Mutating a nanobody against a clostridial CheW-like domain

The nanobody covered a largely β-stranded surface on a CheW-like domain-containing protein from Clostridia, where exposed backbone and hydrophobic side chains lay beside charged groups.

Target sequence: MQELLNHQYIVFQILDEKYALKILDIYEIIKLQKITTVSNTKGFLEGVINLRGKIVPIVNVHKRFGIPSYKISKSTRIVVVKPRDEMIGIIVDGVNQVVKFKDVQPSLDIVSGIEGTYFEGMGVTSEGVVNIMNIDKVLYEE

Starting nanobody: QVQLQESGGGLVQPGGSLRLSCAASGTIIRENTMGWYRQAPGKERELVASIFRSGDTVYAESVEGRFTISRDNVKNTLYLQMNSLKPEDTAMYYCRDFDYNSWGQGTQVTVSS

Numbering runs sequentially along each chain, without an antibody scheme. Initially, the binder's CDR2 lay against target E28, I29 and I30 and reached R52 and R77. Binder V58 rested on target I10 and V98, while binder Y59 and E61 made backbone hydrogen bonds with V98.

All structures, and every gain, loss or lack of change described here, are computational estimates rather than measurements. Each variant was made from, and compared with, the best design so far, called the reference.

1. D56L, in CDR2, strengthened predicted binding. The aspartate had formed a salt bridge with target R77, whereas leucine packed against target I29, I30 and K31. Elsewhere, binder E44 gained a salt bridge with target K100, and binder R53 a hydrogen bond to the target Y27 backbone. These contacts apparently outweighed the lost charge pair, and the variant became the reference.

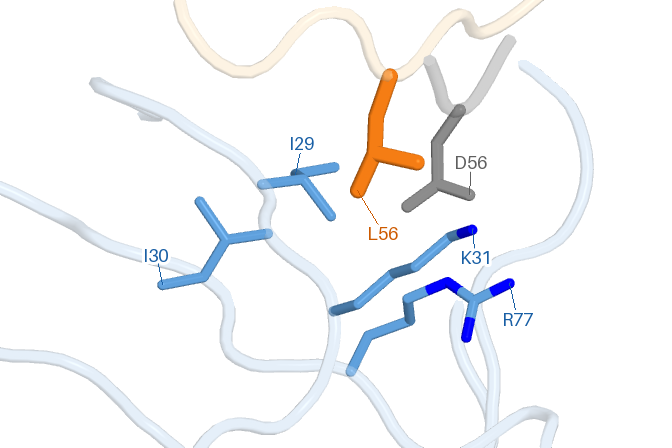
D56L beside target I29, I30, K31 and R77, with the old side chain gray, the new one orange and target residues blue. Throughout, dashed lines are the polar contacts of just the one model drawn; only those that persist from model to model count as bonds in the text.

2. Y59V in CDR2 with F98L in CDR3 gave weaker predicted binding. Binder Y59 had paired its backbone with target V98, and binder F98 had touched target L24. Valine retains the same backbone groups, but the variant could not be placed reliably, leaving the cause unclear. The pair was discarded.

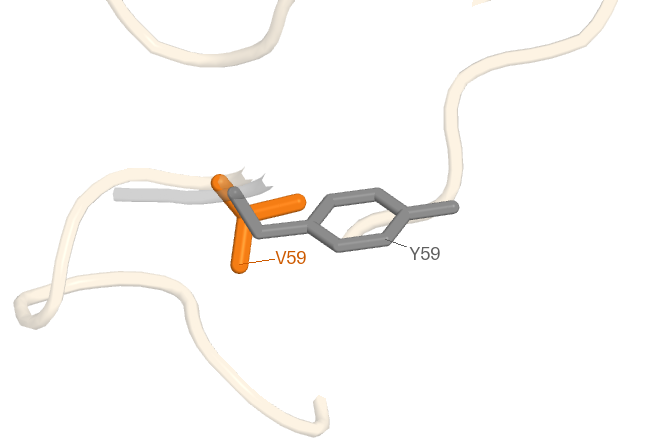
Y59V, with no target residue near enough to be drawn.

3. With F52N in CDR2 and R96L in CDR3, predicted binding was much weaker. Binder F52 had lain against target I10, I26, E28 and I29, while binder R96 only grazed target L24. No reliable complex emerged. A small polar asparagine would plausibly cover this mostly hydrophobic patch poorly, although the two mutations were not separated.

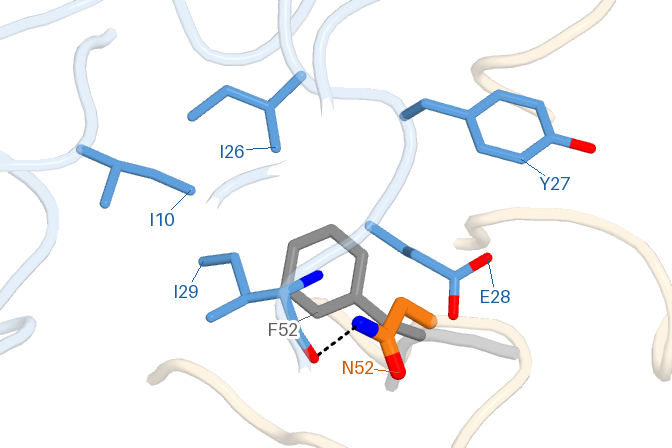
F52N beside target I10, I26, Y27, E28 and I29.

4. T33V in CDR1 and Y100T in CDR3 together made predicted binding stronger. Binder residue 33 brushed target Y27 both before and after, and residue 100 had no persistent contact. Elsewhere, binder Y37 and L47 gained packing on target Q8, and F52 on target I23, while some CDR2 packing disappeared. The benefit may have been indirect and could not be assigned to either mutation. Both entered the reference.

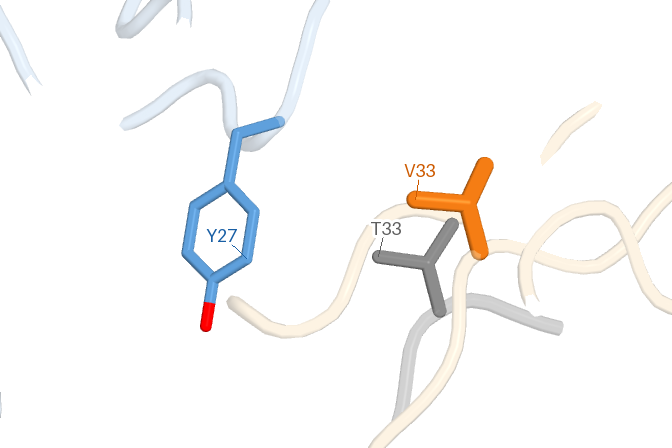
T33V beside target Y27.

5. V58P, in CDR2, weakened predicted binding sharply. Valine had nestled against target I10, V95, Q97 and V98, and the variant had no dependable binding geometry. Proline restricts the backbone and lacks an amide hydrogen, so it may have distorted the segment that paired with target V98.

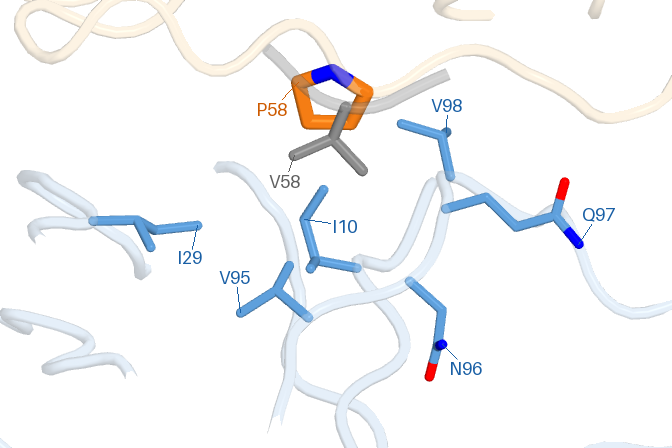
V58P beside target I10, I29, V95, N96, Q97 and V98.

6. Predicted binding was far weaker after F98I. The binder's phenylalanine had covered the helical target residues I23 and L24, but the isoleucine variant's position was uncertain. Isoleucine is also hydrophobic, so its shape, which branches close to the backbone, may have been the difficulty.

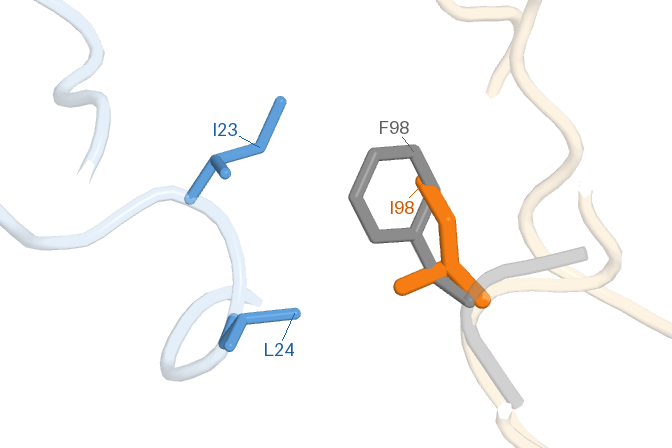
F98I beside target I23 and L24.

7. Combining F52K and L56E left predicted binding much weaker. Binder F52 had contacted target I10, I23, I26, E28 and I29, and binder L56 had touched target I29 and R77. Both hydrophobic side chains became charged, and no convincing complex was obtained. Lysine among the isoleucines could have been costly, but this variant alone could not show it.

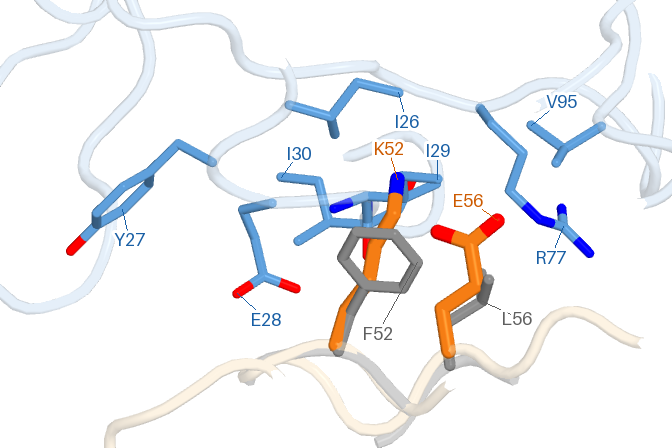
F52K and L56E, overlaid on the earlier design's pose, beside target I26, Y27, E28, I29, I30, R77 and V95.

8. L56E alone gave stronger predicted binding. Glutamate kept leucine's packing against target I29 and R77 and added a salt bridge with R77, although the packing gained in variant 4 was lost. Being longer than the original aspartate, it could apparently combine packing on I29 with charge pairing. The variant became the reference, and the comparison implicated F52K in the preceding loss.

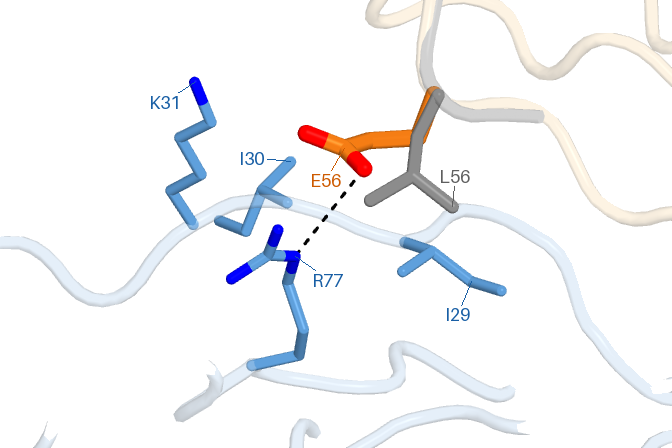
L56E beside target I29, I30, K31 and R77.

9. S54N in CDR2 with F98W produced far weaker predicted binding. Binder S54 had hydrogen-bonded through its backbone to target E28 and had also bonded to the target I29 backbone, while binder F98 lay on target L24. The variant found no reliable placement. Either larger side chain might have crowded its site.

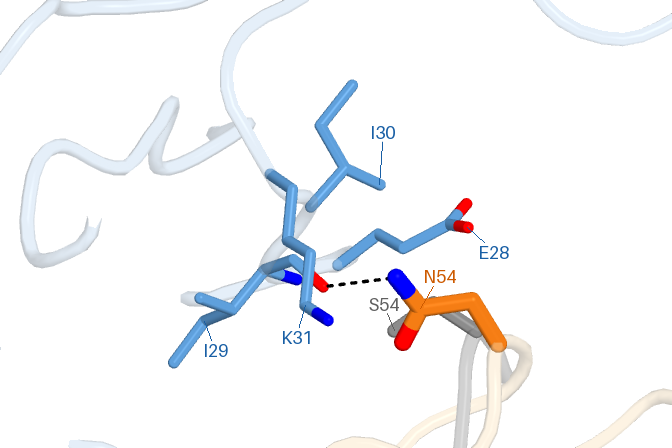
S54N beside target E28, I29, I30 and K31.

10. Predicted binding was also much weaker with V58W and F98K. Binder V58 had packed on target I10 and V98, and binder F98 on target L24. The new arrangement was unresolved. Tryptophan may have been too bulky for the valine site, or lysine too polar for the leucine surface.

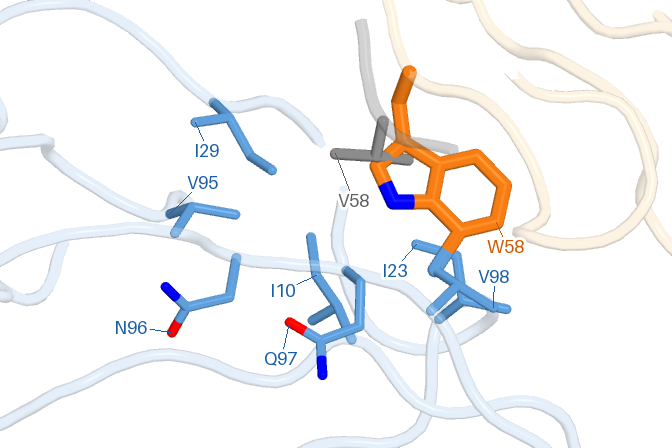
V58W beside target I10, I23, I29, V95, N96, Q97 and V98.

11. V58P, now in the reference carrying E56, again made predicted binding far weaker. This time a complex could be examined: proline still touched target I10 but had lost valine's contact with V98. Binder L47 lost its backbone hydrogen bond to target Q8, and binder E56 and E61 lost packing on target R77 and Q97, respectively. Despite some new packing by binder L47 and F52, the disturbance seemed to spread beyond the mutation.

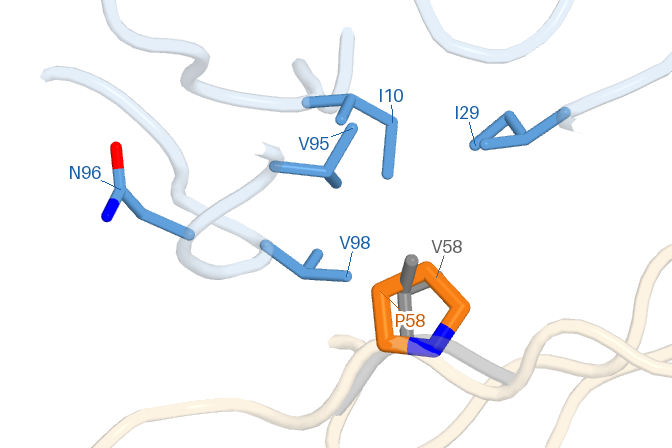
V58P beside target I10, I29, V95, N96 and V98.

12. R53M, in CDR2, weakened predicted binding. Arginine had packed on target Y27 and hydrogen-bonded to its backbone, while lying near the similarly charged target R52. Methionine packed on both residues and removed that repulsion, but lost the hydrogen bond. The polar contact was probably worth more than the relief of repulsion.

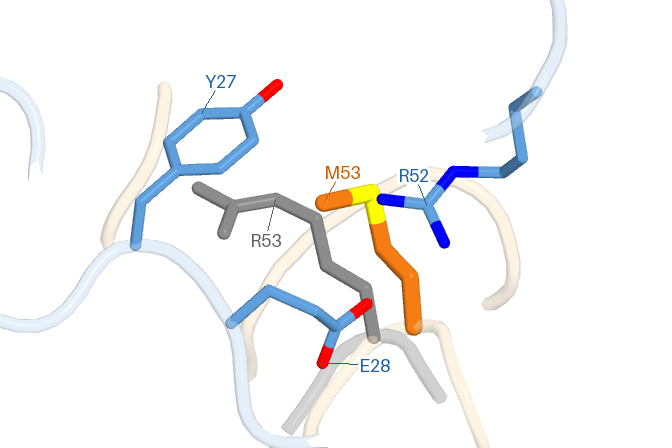
R53M beside target Y27, E28 and R52.

13. R30S in CDR1 with F98L yielded stronger predicted binding. Binder residue 30 had no lasting target contact in either form, and leucine at 98 only skimmed target L24, where phenylalanine had packed. Binder E61 regained its backbone hydrogen bond with target V98, while binder F52 lost contact with target I10. The mutated residues' contacts did not explain the gain, but both were carried forward. F98L was thus tolerated here, casting some suspicion on Y59V in variant 2.

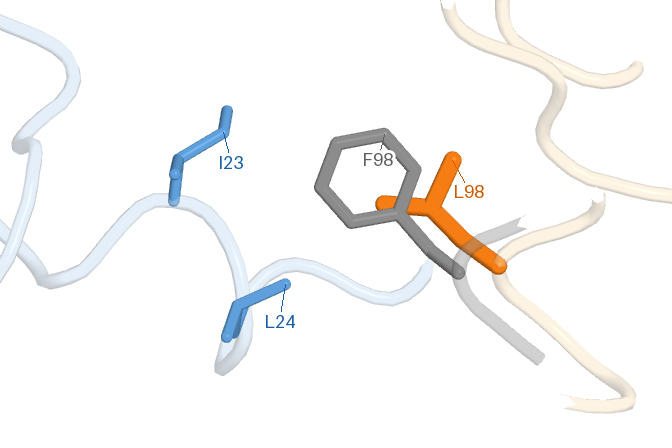
F98L beside target I23 and L24.

14. After R53T, predicted binding was much weaker. In the current reference, arginine formed a salt bridge with target E28 as well as contacting Y27. Threonine hydrogen-bonded to target E28 and R52, but lost both the salt bridge and the Y27 contacts. A short, neutral side chain apparently could not replace arginine's reach and charge.

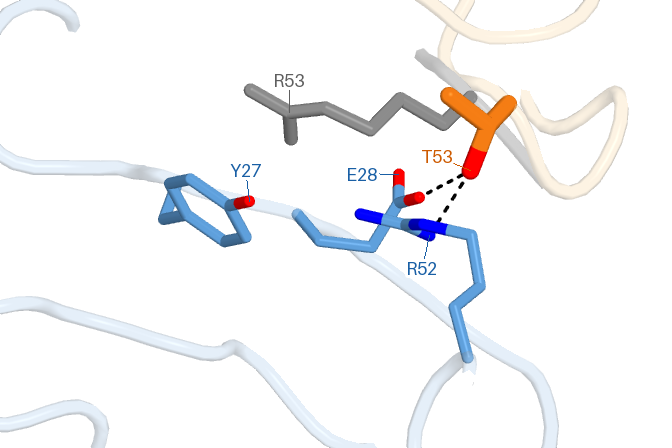
R53T beside target Y27, E28 and R52.

15. The charge reversal R53E made predicted binding far weaker, and no trustworthy complex remained. Glutamate might have attracted target R52, but it would repel target E28 and could not donate arginine's hydrogen bond to the Y27 backbone. Those costs probably dominated.

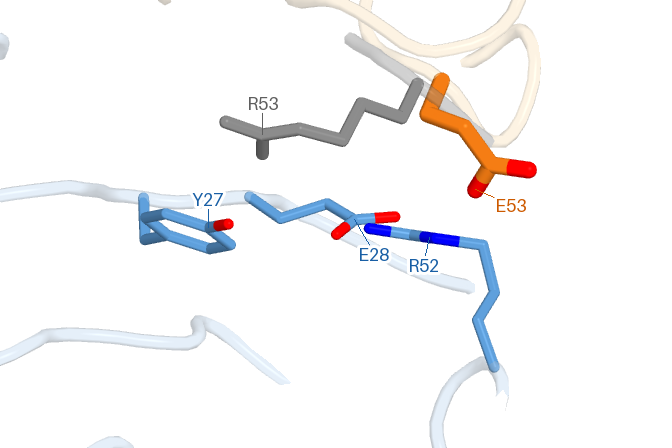
R53E beside target Y27, E28 and R52.

16. M34I in CDR1 and N101D in CDR3 left predicted binding essentially unchanged. Neither binder position contacted the target consistently before or after mutation, in keeping with the neutral result. The reference was retained.

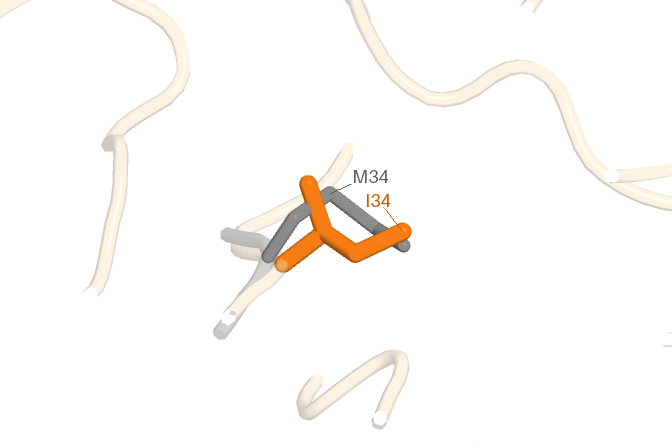
M34I, with no target residue close enough to be shown.

17. E56K with the reversion L98F resulted in much weaker predicted binding. Binder E56 had packed on target I29 and formed salt bridges with target K31 and R77, while binder L98 lightly touched target L24. The variant could not be positioned with confidence. Lysine between basic residues was the likelier cause, since earlier references had accommodated F98, but it was not tested alone.

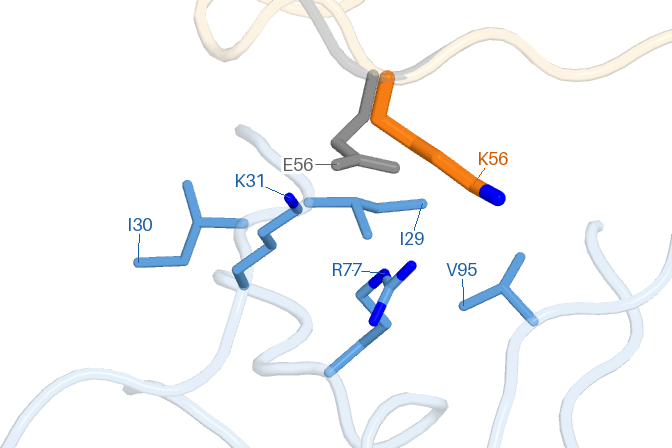
E56K beside target I29, I30, K31, R77 and V95.

Variant 13 was the best overall, with a confidently modelled interface and far stronger predicted binding than the starting nanobody. It carried R30S, T33V, D56E, F98L and Y100T.

Final nanobody: QVQLQESGGGLVQPGGSLRLSCAASGTIISENVMGWYRQAPGKERELVASIFRSGETVYAESVEGRFTISRDNVKNTLYLQMNSLKPEDTAMYYCRDLDTNSWGQGTQVTVSS

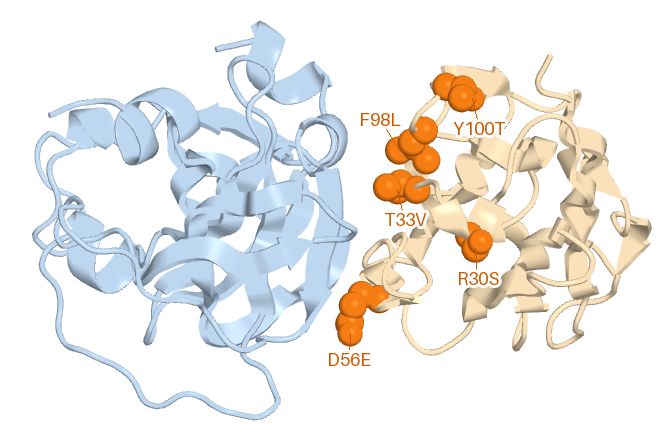
The final complex, with the target pale blue, the binder pale orange and side chains that differ from the start shown as orange spheres.

The predictions favored an interface centered on the binder's CDR2. Arginine at 53 served target Y27 and E28 better than methionine, threonine or glutamate. Glutamate at 56 packed on target I29 and paired with K31 and R77. Valine at 58 fitted against target I10 and V98, beside the backbone pairing made by binder Y59 and E61. Phenylalanine at 52 covered target I26 through I29, and a small serine at 54 bonded to the target backbone, although both were changed only alongside other positions. In the framework, binder L47 contacted target Q8, I23 and V98, and binder E44 paired with target K100.

Near target L24, the predictions accepted phenylalanine or leucine at binder position 98 but disfavored isoleucine. They argued clearly against proline at 58 or replacing R53. Less directly, they discouraged polar or charged residues at 52, added bulk at 54 or 58, and positive charge at 56.